User: The target is Csm2, a CRISPR system Cms protein from Eubacteriales: MKLTEENYVEIAEQVIKKLHEEKNQKGQPIGIVTTSKIRNLLSMTANIYNDVVNTKSEHLSNEVIGRINYLKLRFVYEAGREQKVKRLVETAQILQCLDAIKGSRSQYILFSRYMEALVAYRKFYEKDE

The starting binder is this nanobody: QVQLVESGGGSVQPGESLRLSCQASGRLSRFLHMAWYRQAPGKQRELVARILYTGGTEYGDSAWGRFTISRDNTRNTVYLQMTSLNVEDTAVYYCNGLLLLIGSKKPSESYWGRGTQVTVSS

Computed backbone of the complex, before any changes:
Amino acid sequence: MKLTEENYVEIAEQVIKKLHEEKNQKGQPIGIVTTSKIRNLLSMTANIYNDVVNTKSEHLSNEVIGRINYLKLRFVYEAGREQKVKRLVETAQILQCLDAIKGSRSQYILFSRYMEALVAYRKFYEKDE
Amino acid sequence: QVQLVESGGGSVQPGESLRLSCQASGRLSRFLHMAWYRQAPGKQRELVARILYTGGTEYGDSAWGRFTISRDNTRNTVYLQMTSLNVEDTAVYYCNGLLLLIGSKKPSESYWGRGTQVTVSS
């Protein structure tokens, strides 16, 4: 999935709304990962984000591209450890968004904004425990 | 209705500093990001700095290394600290915010202040 300036906020709300509305076989809400956990996932992007915003070239260095590729593996790992993280990663299409970056500075920045929108909407739609 | 009100503009000499403020009438937590833009005479409006929901910052080329964006959520205020000002920094500076809308067909709405004049001259 390729994020745009025009779509990333709407997509983030649709993702959170879908996760918020999902119920198990007994009709009980499944729930979304906690605000603390979703912020922890966002923090996985933080060091790359800082380097990206400090870069002036639209084409990211091979080192940064490699770190983004490794970030994809970190999301796979976290999704394997916790079912609610798996639901978020799959529903938000995080791995597909990362693949669509293809070394673009502007696309990585949009991905970071998308992750922040997910955090913001999660807080609006669900109360933490 | 949300309002953004800038202050802190004025006239200074090259090399001096100014701090701009943008007071929001609503909670800053409702905004996905806040930003400062500027428009010099005869130029297009350009991004100076942006601060994201979680605190990450972005700077335009003209601001790099000299300006700092920050925010105070308890005062609902965003700041632009400008240092080492030069004549090319003369412009009207605008506060901008992207407000999240909940459950609407329109997911967000952009708000602009009226601007504050910064003049750098010897």

Where is the site?

Model: It lies mainly on the target's helices, around residues 8 to 13, 39 to 56 and 113 to 125. Numbering runs sequentially along each chain, not by an antibody scheme. All structures and binding changes here are computed predictions, not measurements.

User: Each round alters the parent, the best design so far. What do L32I in CDR1 and T54V in CDR2 do?

Model: Predicted binding is weaker. Neither the starting nanobody nor this variant is placed reliably on the target, so no contacts explain it. The parent stays.

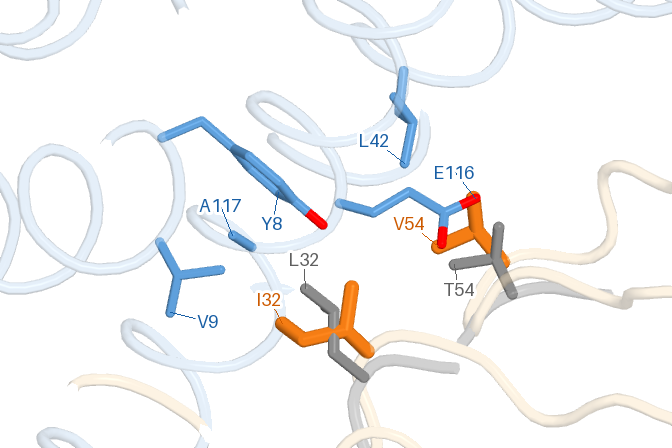
L32I and T54V near target Tyr8, Leu42 and Glu116, with old side chains gray, new ones orange and target residues blue. Each close-up shows one of several predicted models, with close polar atoms joined by dashes; the text follows the consensus of the predictions, so the two can differ.

User: What about R50D, in CDR2?

Model: This charge reversal weakens predicted binding and is dropped. The binder's position remains uncertain, as does the cause.

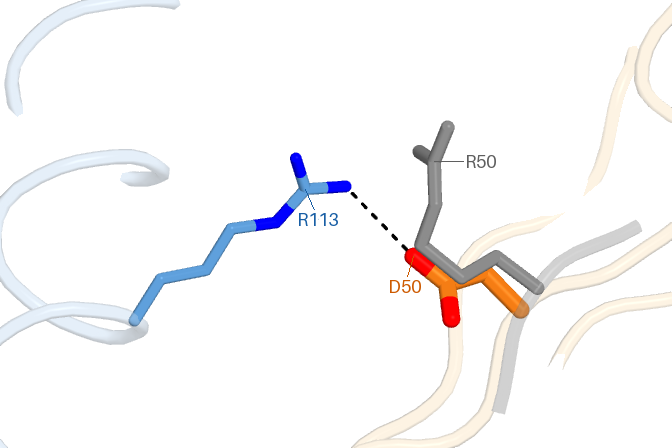
R50D with target Arg113.

User: And L32Y and L52N, with I102M in CDR3?

Model: Together they give weaker predicted binding. There is still no dependable interface to interpret, and none is kept.

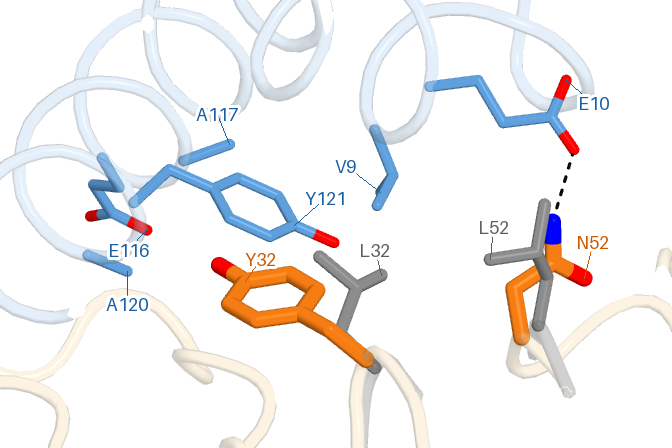
L32Y and L52N near target Val9, Glu116 and Tyr121, with the old binder laid onto the new pose.

User: What does L32Q do alone?

Model: Predicted binding is again weaker, so Leu32 stays. A polar amide may suit this position less than leucine, but the placement is too uncertain to say why.

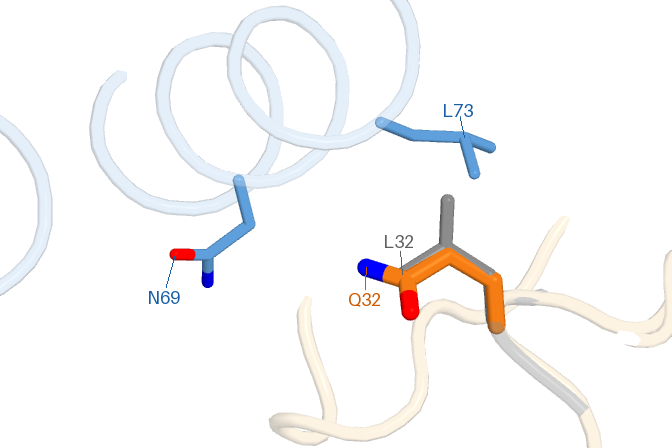
L32Q near target Asn69 and Leu73, with the old binder laid onto the new pose.

User: How does L101R in CDR3 fare?

Model: Predicted binding is stronger, and this becomes the parent. The nanobody now settles into a definite position, with the backbone of its Arg101 hydrogen-bonding to target Tyr121. Leucine has the same backbone, so that bond does not explain why arginine helps.

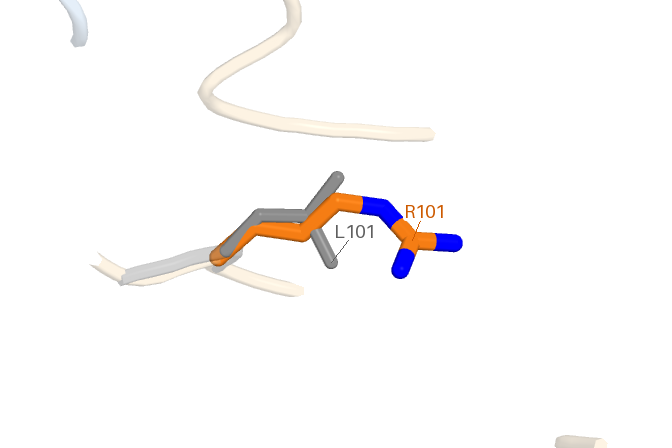
L101R, with no target residue close enough to be drawn.

User: What happens with L52Y and Y53F in CDR2?

Model: The pair strengthens predicted binding and is carried forward. Binder Leu52 rested against target Tyr49 and Glu116; Tyr52 hydrogen-bonds to Tyr49 and Arg113 and lies against Arg113 and Glu116. Binder Phe53 keeps the old tyrosine's contact with target Val119 and Ala120, trading Glu116 for Lys123.

Binder Thr54 also reaches target Val119, while binder Glu58 loses its packing on Tyr49 and its salt bridge to Arg113. A hydroxyl plausibly suits the polar surroundings of 52, and a plain ring the greasier patch at 53, but their contributions cannot be separated.

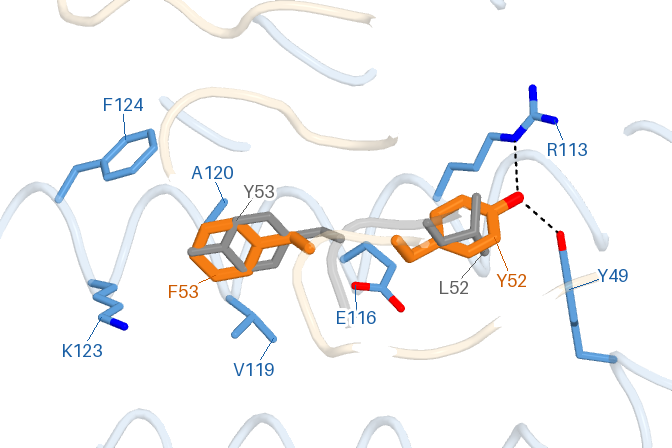
L52Y and Y53F with target Tyr49, Arg113, Glu116, Val119 and Lys123.

User: And T54S?

Model: Predicted binding is much stronger, making this the new parent. Binder Thr54 pressed against target Arg39, Leu42, Glu116 and Val119. Serine gives up that packing, keeps the side-chain and backbone hydrogen bonds to Glu116, and adds a backbone bond to Arg39. Binder Glu58 also meets target Val53. Removing the methyl probably relieves crowding while preserving the useful hydroxyl.

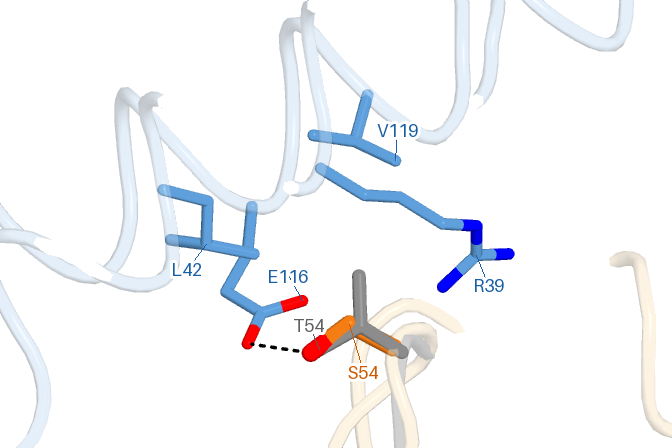
T54S with target Arg39, Leu42, Glu116 and Val119.

User: What comes of R50W, S54R and I102V?

Model: They leave predicted binding far weaker and are discarded. The model no longer places the nanobody reliably. In the parent, binder Arg50 sits near the like-charged target Arg113, Ser54 bonds to target Arg39 and Glu116, and Ile102 lies on target Phe124 and Tyr125. A long, positive side chain beside Arg39 could be the trouble, though this round cannot isolate it.

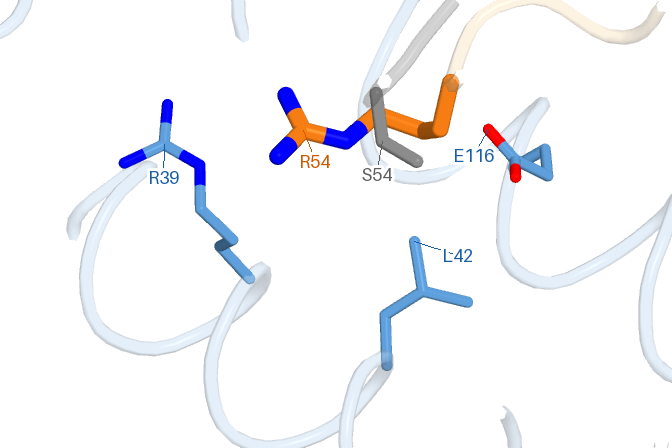
S54R with target Arg39, Leu42 and Glu116.

User: How about Y52W, L100V and P107I?

Model: Much weaker binding is predicted, so the parent stands. Binder Trp52 reaches target Tyr8 but lacks tyrosine's hydrogen bonds to Tyr49 and Arg113. In CDR3, the shorter Val100 keeps target Tyr121 and Phe124 but loses Val9. Binder Ile107 trades target Val9 for Glu13 and loses proline's backbone bond to Tyr121.

The backbone bonds from binder Ser54 to target Glu116 and binder Gly103 to target Glu13 also go. Both loops seem unsettled, although binder Glu58 regains its salt bridge.

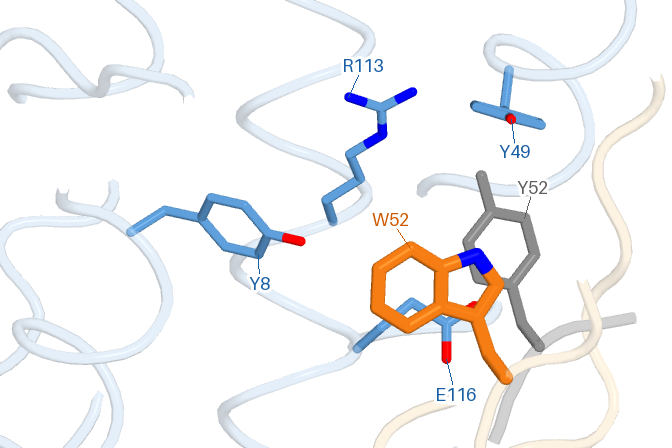
Y52W with target Tyr8, Tyr49, Arg113 and Glu116.

User: What does I102N do?

Model: This single replacement makes predicted binding far weaker and is not kept. Binder Ile102 covers target Phe124 and Tyr125, whereas asparagine touches only Phe124. Binder Leu100 and Pro107 also leave target Val9, and a new contact between binder Trp64 and target Asn54 does not compensate. The aromatic patch appears to need a hydrophobic partner, which may also steady CDR3.

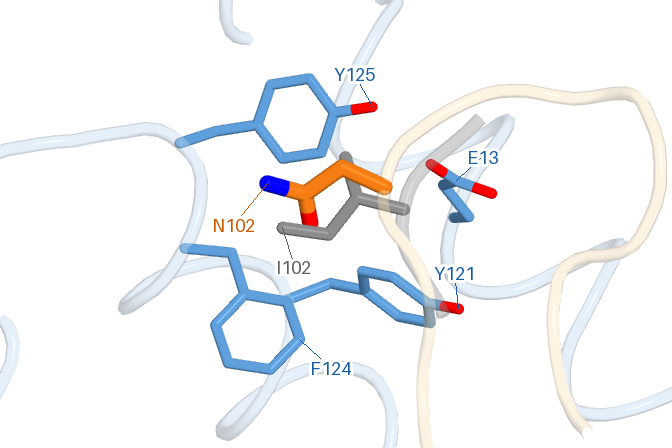
I102N with target Tyr121, Phe124 and Tyr125.

User: And Y52L, R101Y and I102R together?

Model: Predicted binding becomes much weaker, and all are dropped. Binder Leu52 cannot make tyrosine's hydrogen bonds to target Tyr49 and Arg113. Binder Tyr101 keeps the backbone bond to target Tyr121, and Arg102 still lies on target Phe124 and Tyr125, adding a bond to Phe124's backbone.

However, binder Phe53 loses target Lys123 and Phe124, and binder Leu100 loses target Val9. The Glu58 salt bridge returns, again without rescuing the design. Lost bonds at 52 and a charge on the aromatic patch are both plausible causes.

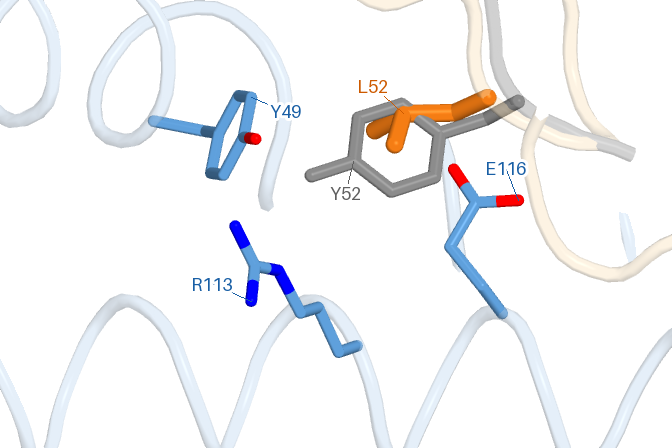
Y52L with target Tyr49, Arg113 and Glu116.

User: What about R30V in CDR1, with L100W and R101W?

Model: The prediction is far weaker binding, and the parent is retained. The binder has no reliable placement, so the contacts of its Arg30 with target Phe124, Leu100 with target Val9, Tyr121 and Phe124, and Arg101 with target Tyr121 cannot be traced. Adjacent tryptophans may be too bulky, but R30V could also contribute.

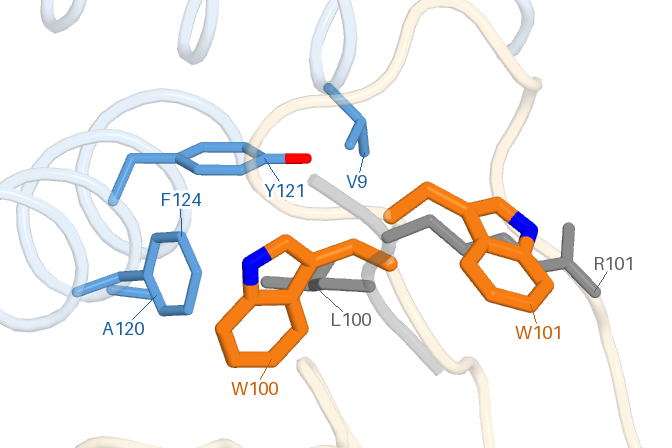
L100W and R101W with target Val9, Ala120, Tyr121 and Phe124.

User: How do H33Y in CDR1 and L99Y and S110T in CDR3 fare?

Model: Predicted binding is stronger, and all enter the parent. Binder His33 had no lasting target contact, while Tyr33 lies against target Arg113; aromatic rings often pair well with arginine. Binder Glu58 also packs against target Tyr49. Positions 99 and 110 make no consistent contact before or after. Tyr33 is the most visible explanation, but the others could help by shaping CDR3.

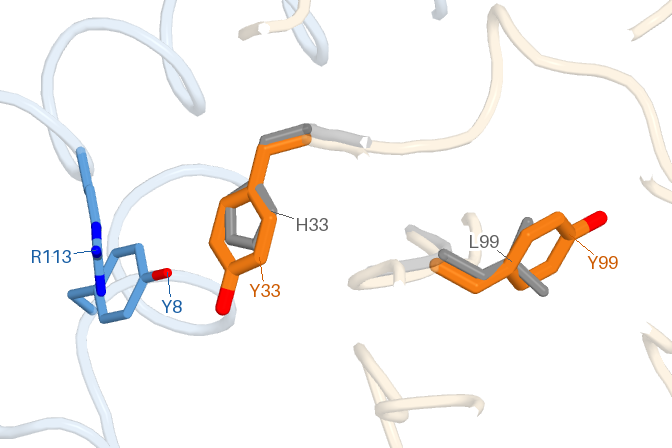
H33Y and L99Y with target Tyr8 and Arg113.

User: What follows from F53W, T57S and L98E?

Model: Binding is predicted to be much weaker, so none stays. Binder Phe53 spans target Val119, Ala120, Lys123 and Phe124; the larger tryptophan keeps only Val119 and Lys123. Binder position 57 only grazes the target either way. Binder Leu98 brushed target Tyr8 and Val9, and Glu98 hydrogen-bonds to Tyr8, but neighbouring Leu100 loses Val9. Poorer ring fit or a charge near hydrophobic surface could be responsible.

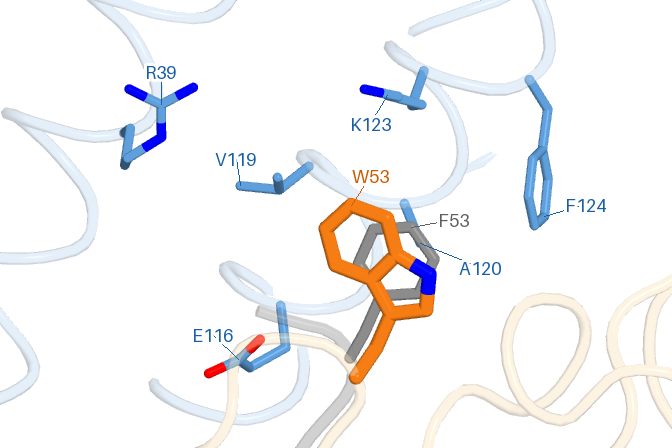
F53W with target Val119, Ala120, Lys123 and Phe124.

User: And E58D, in CDR2?

Model: Predicted binding is essentially unchanged, and the parent keeps Glu58. Both acids hydrogen-bond to and rest against target Tyr49. The shorter aspartate loses target Val53, suggesting that contact matters little.

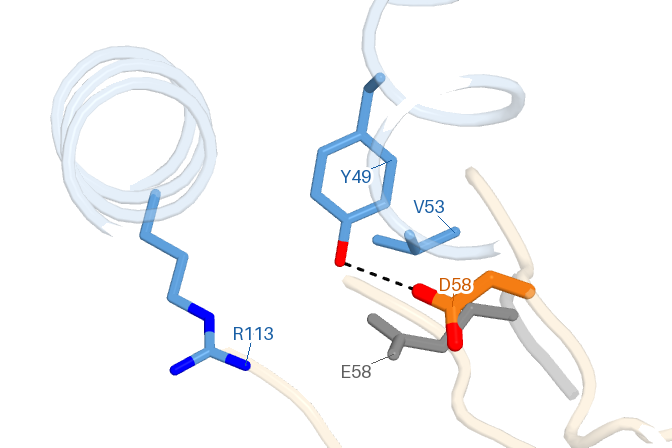
E58D with target Tyr49, Val53 and Arg113.

User: What does S54V do?

Model: It weakens predicted binding, so serine stays. Binder Val54 packs against target Arg39, Leu42, Glu116 and Val119, as threonine did. It keeps serine's backbone bond to Glu116 but has no hydroxyl for the side-chain bond. Extra packing apparently cannot replace a small polar group here.

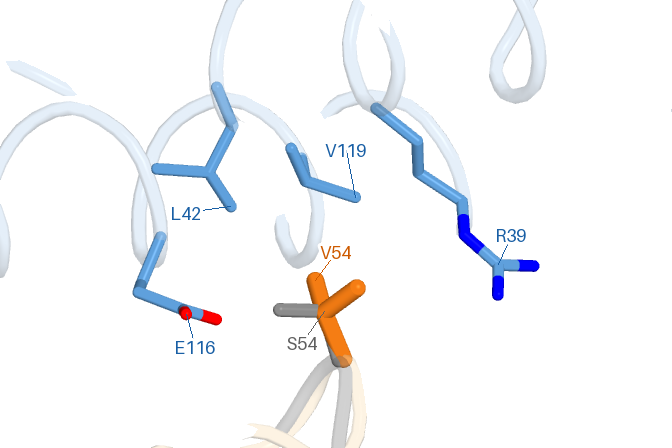
S54V with target Arg39, Leu42, Glu116 and Val119.

User: And S54M with S104L in CDR3?

Model: Predicted binding is far weaker, and the pair is dropped. Binder Met54 touches the same target residues as valine and likewise lacks serine's side-chain bond to Glu116. Binder position 104 only skims target Glu13, as serine or leucine. Crowding at 54 would fit the other variants, though Leu104 may share the blame.

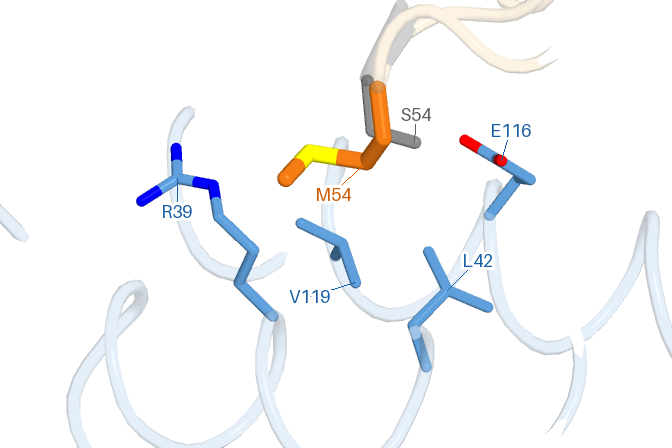
S54M with target Arg39, Leu42, Glu116 and Val119.

User: Which design is best overall?

Model: The one carrying H33Y, L52Y, Y53F, T54S, L99Y, L101R and S110T: QVQLVESGGGSVQPGESLRLSCQASGRLSRFLYMAWYRQAPGKQRELVARIYFSGGTEYGDSAWGRFTISRDNTRNTVYLQMTSLNVEDTAVYYCNGLYLRIGSKKPSETYWGRGTQVTVSS

Its predicted binding is far stronger than the starting nanobody's, and its interface is modelled with confidence.

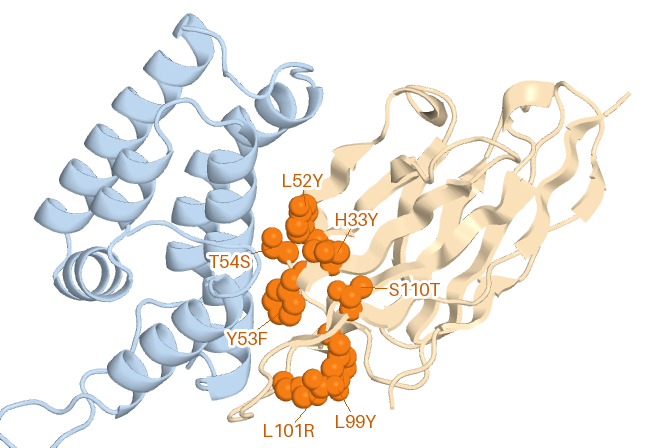
The final complex, with the target pale blue, the binder pale orange and side chains that differ from the start as orange spheres.

User: What does this target want from a binder?

Model: The predictions favor a small hydroxyl side chain at binder 54, bonding to target Glu116, and a hydrophobic one at binder 102, covering target Phe124 and Tyr125. Arginine is favored over leucine at binder 101, for unclear reasons. Single replacements support these choices.

Grouped replacements suggest tyrosine at binder 52 for target Tyr49 and Arg113, phenylalanine at 53 for the patch around target Val119 and Ala120, and tyrosine at 33 against target Arg113. Binder Leu100 and Pro107 hold CDR3 against target Val9 and Tyr121, while Leu32 rests on target Tyr8, Glu116 and Ala117. Either acid serves at binder 58.

The predictions argue against bulk at binder 54, a polar side chain at 102 and, less certainly, tryptophan at 52, 53 or 100. They also discourage giving up CDR3's contact with target Val9, which repeatedly disappears in designs with much weaker predicted binding.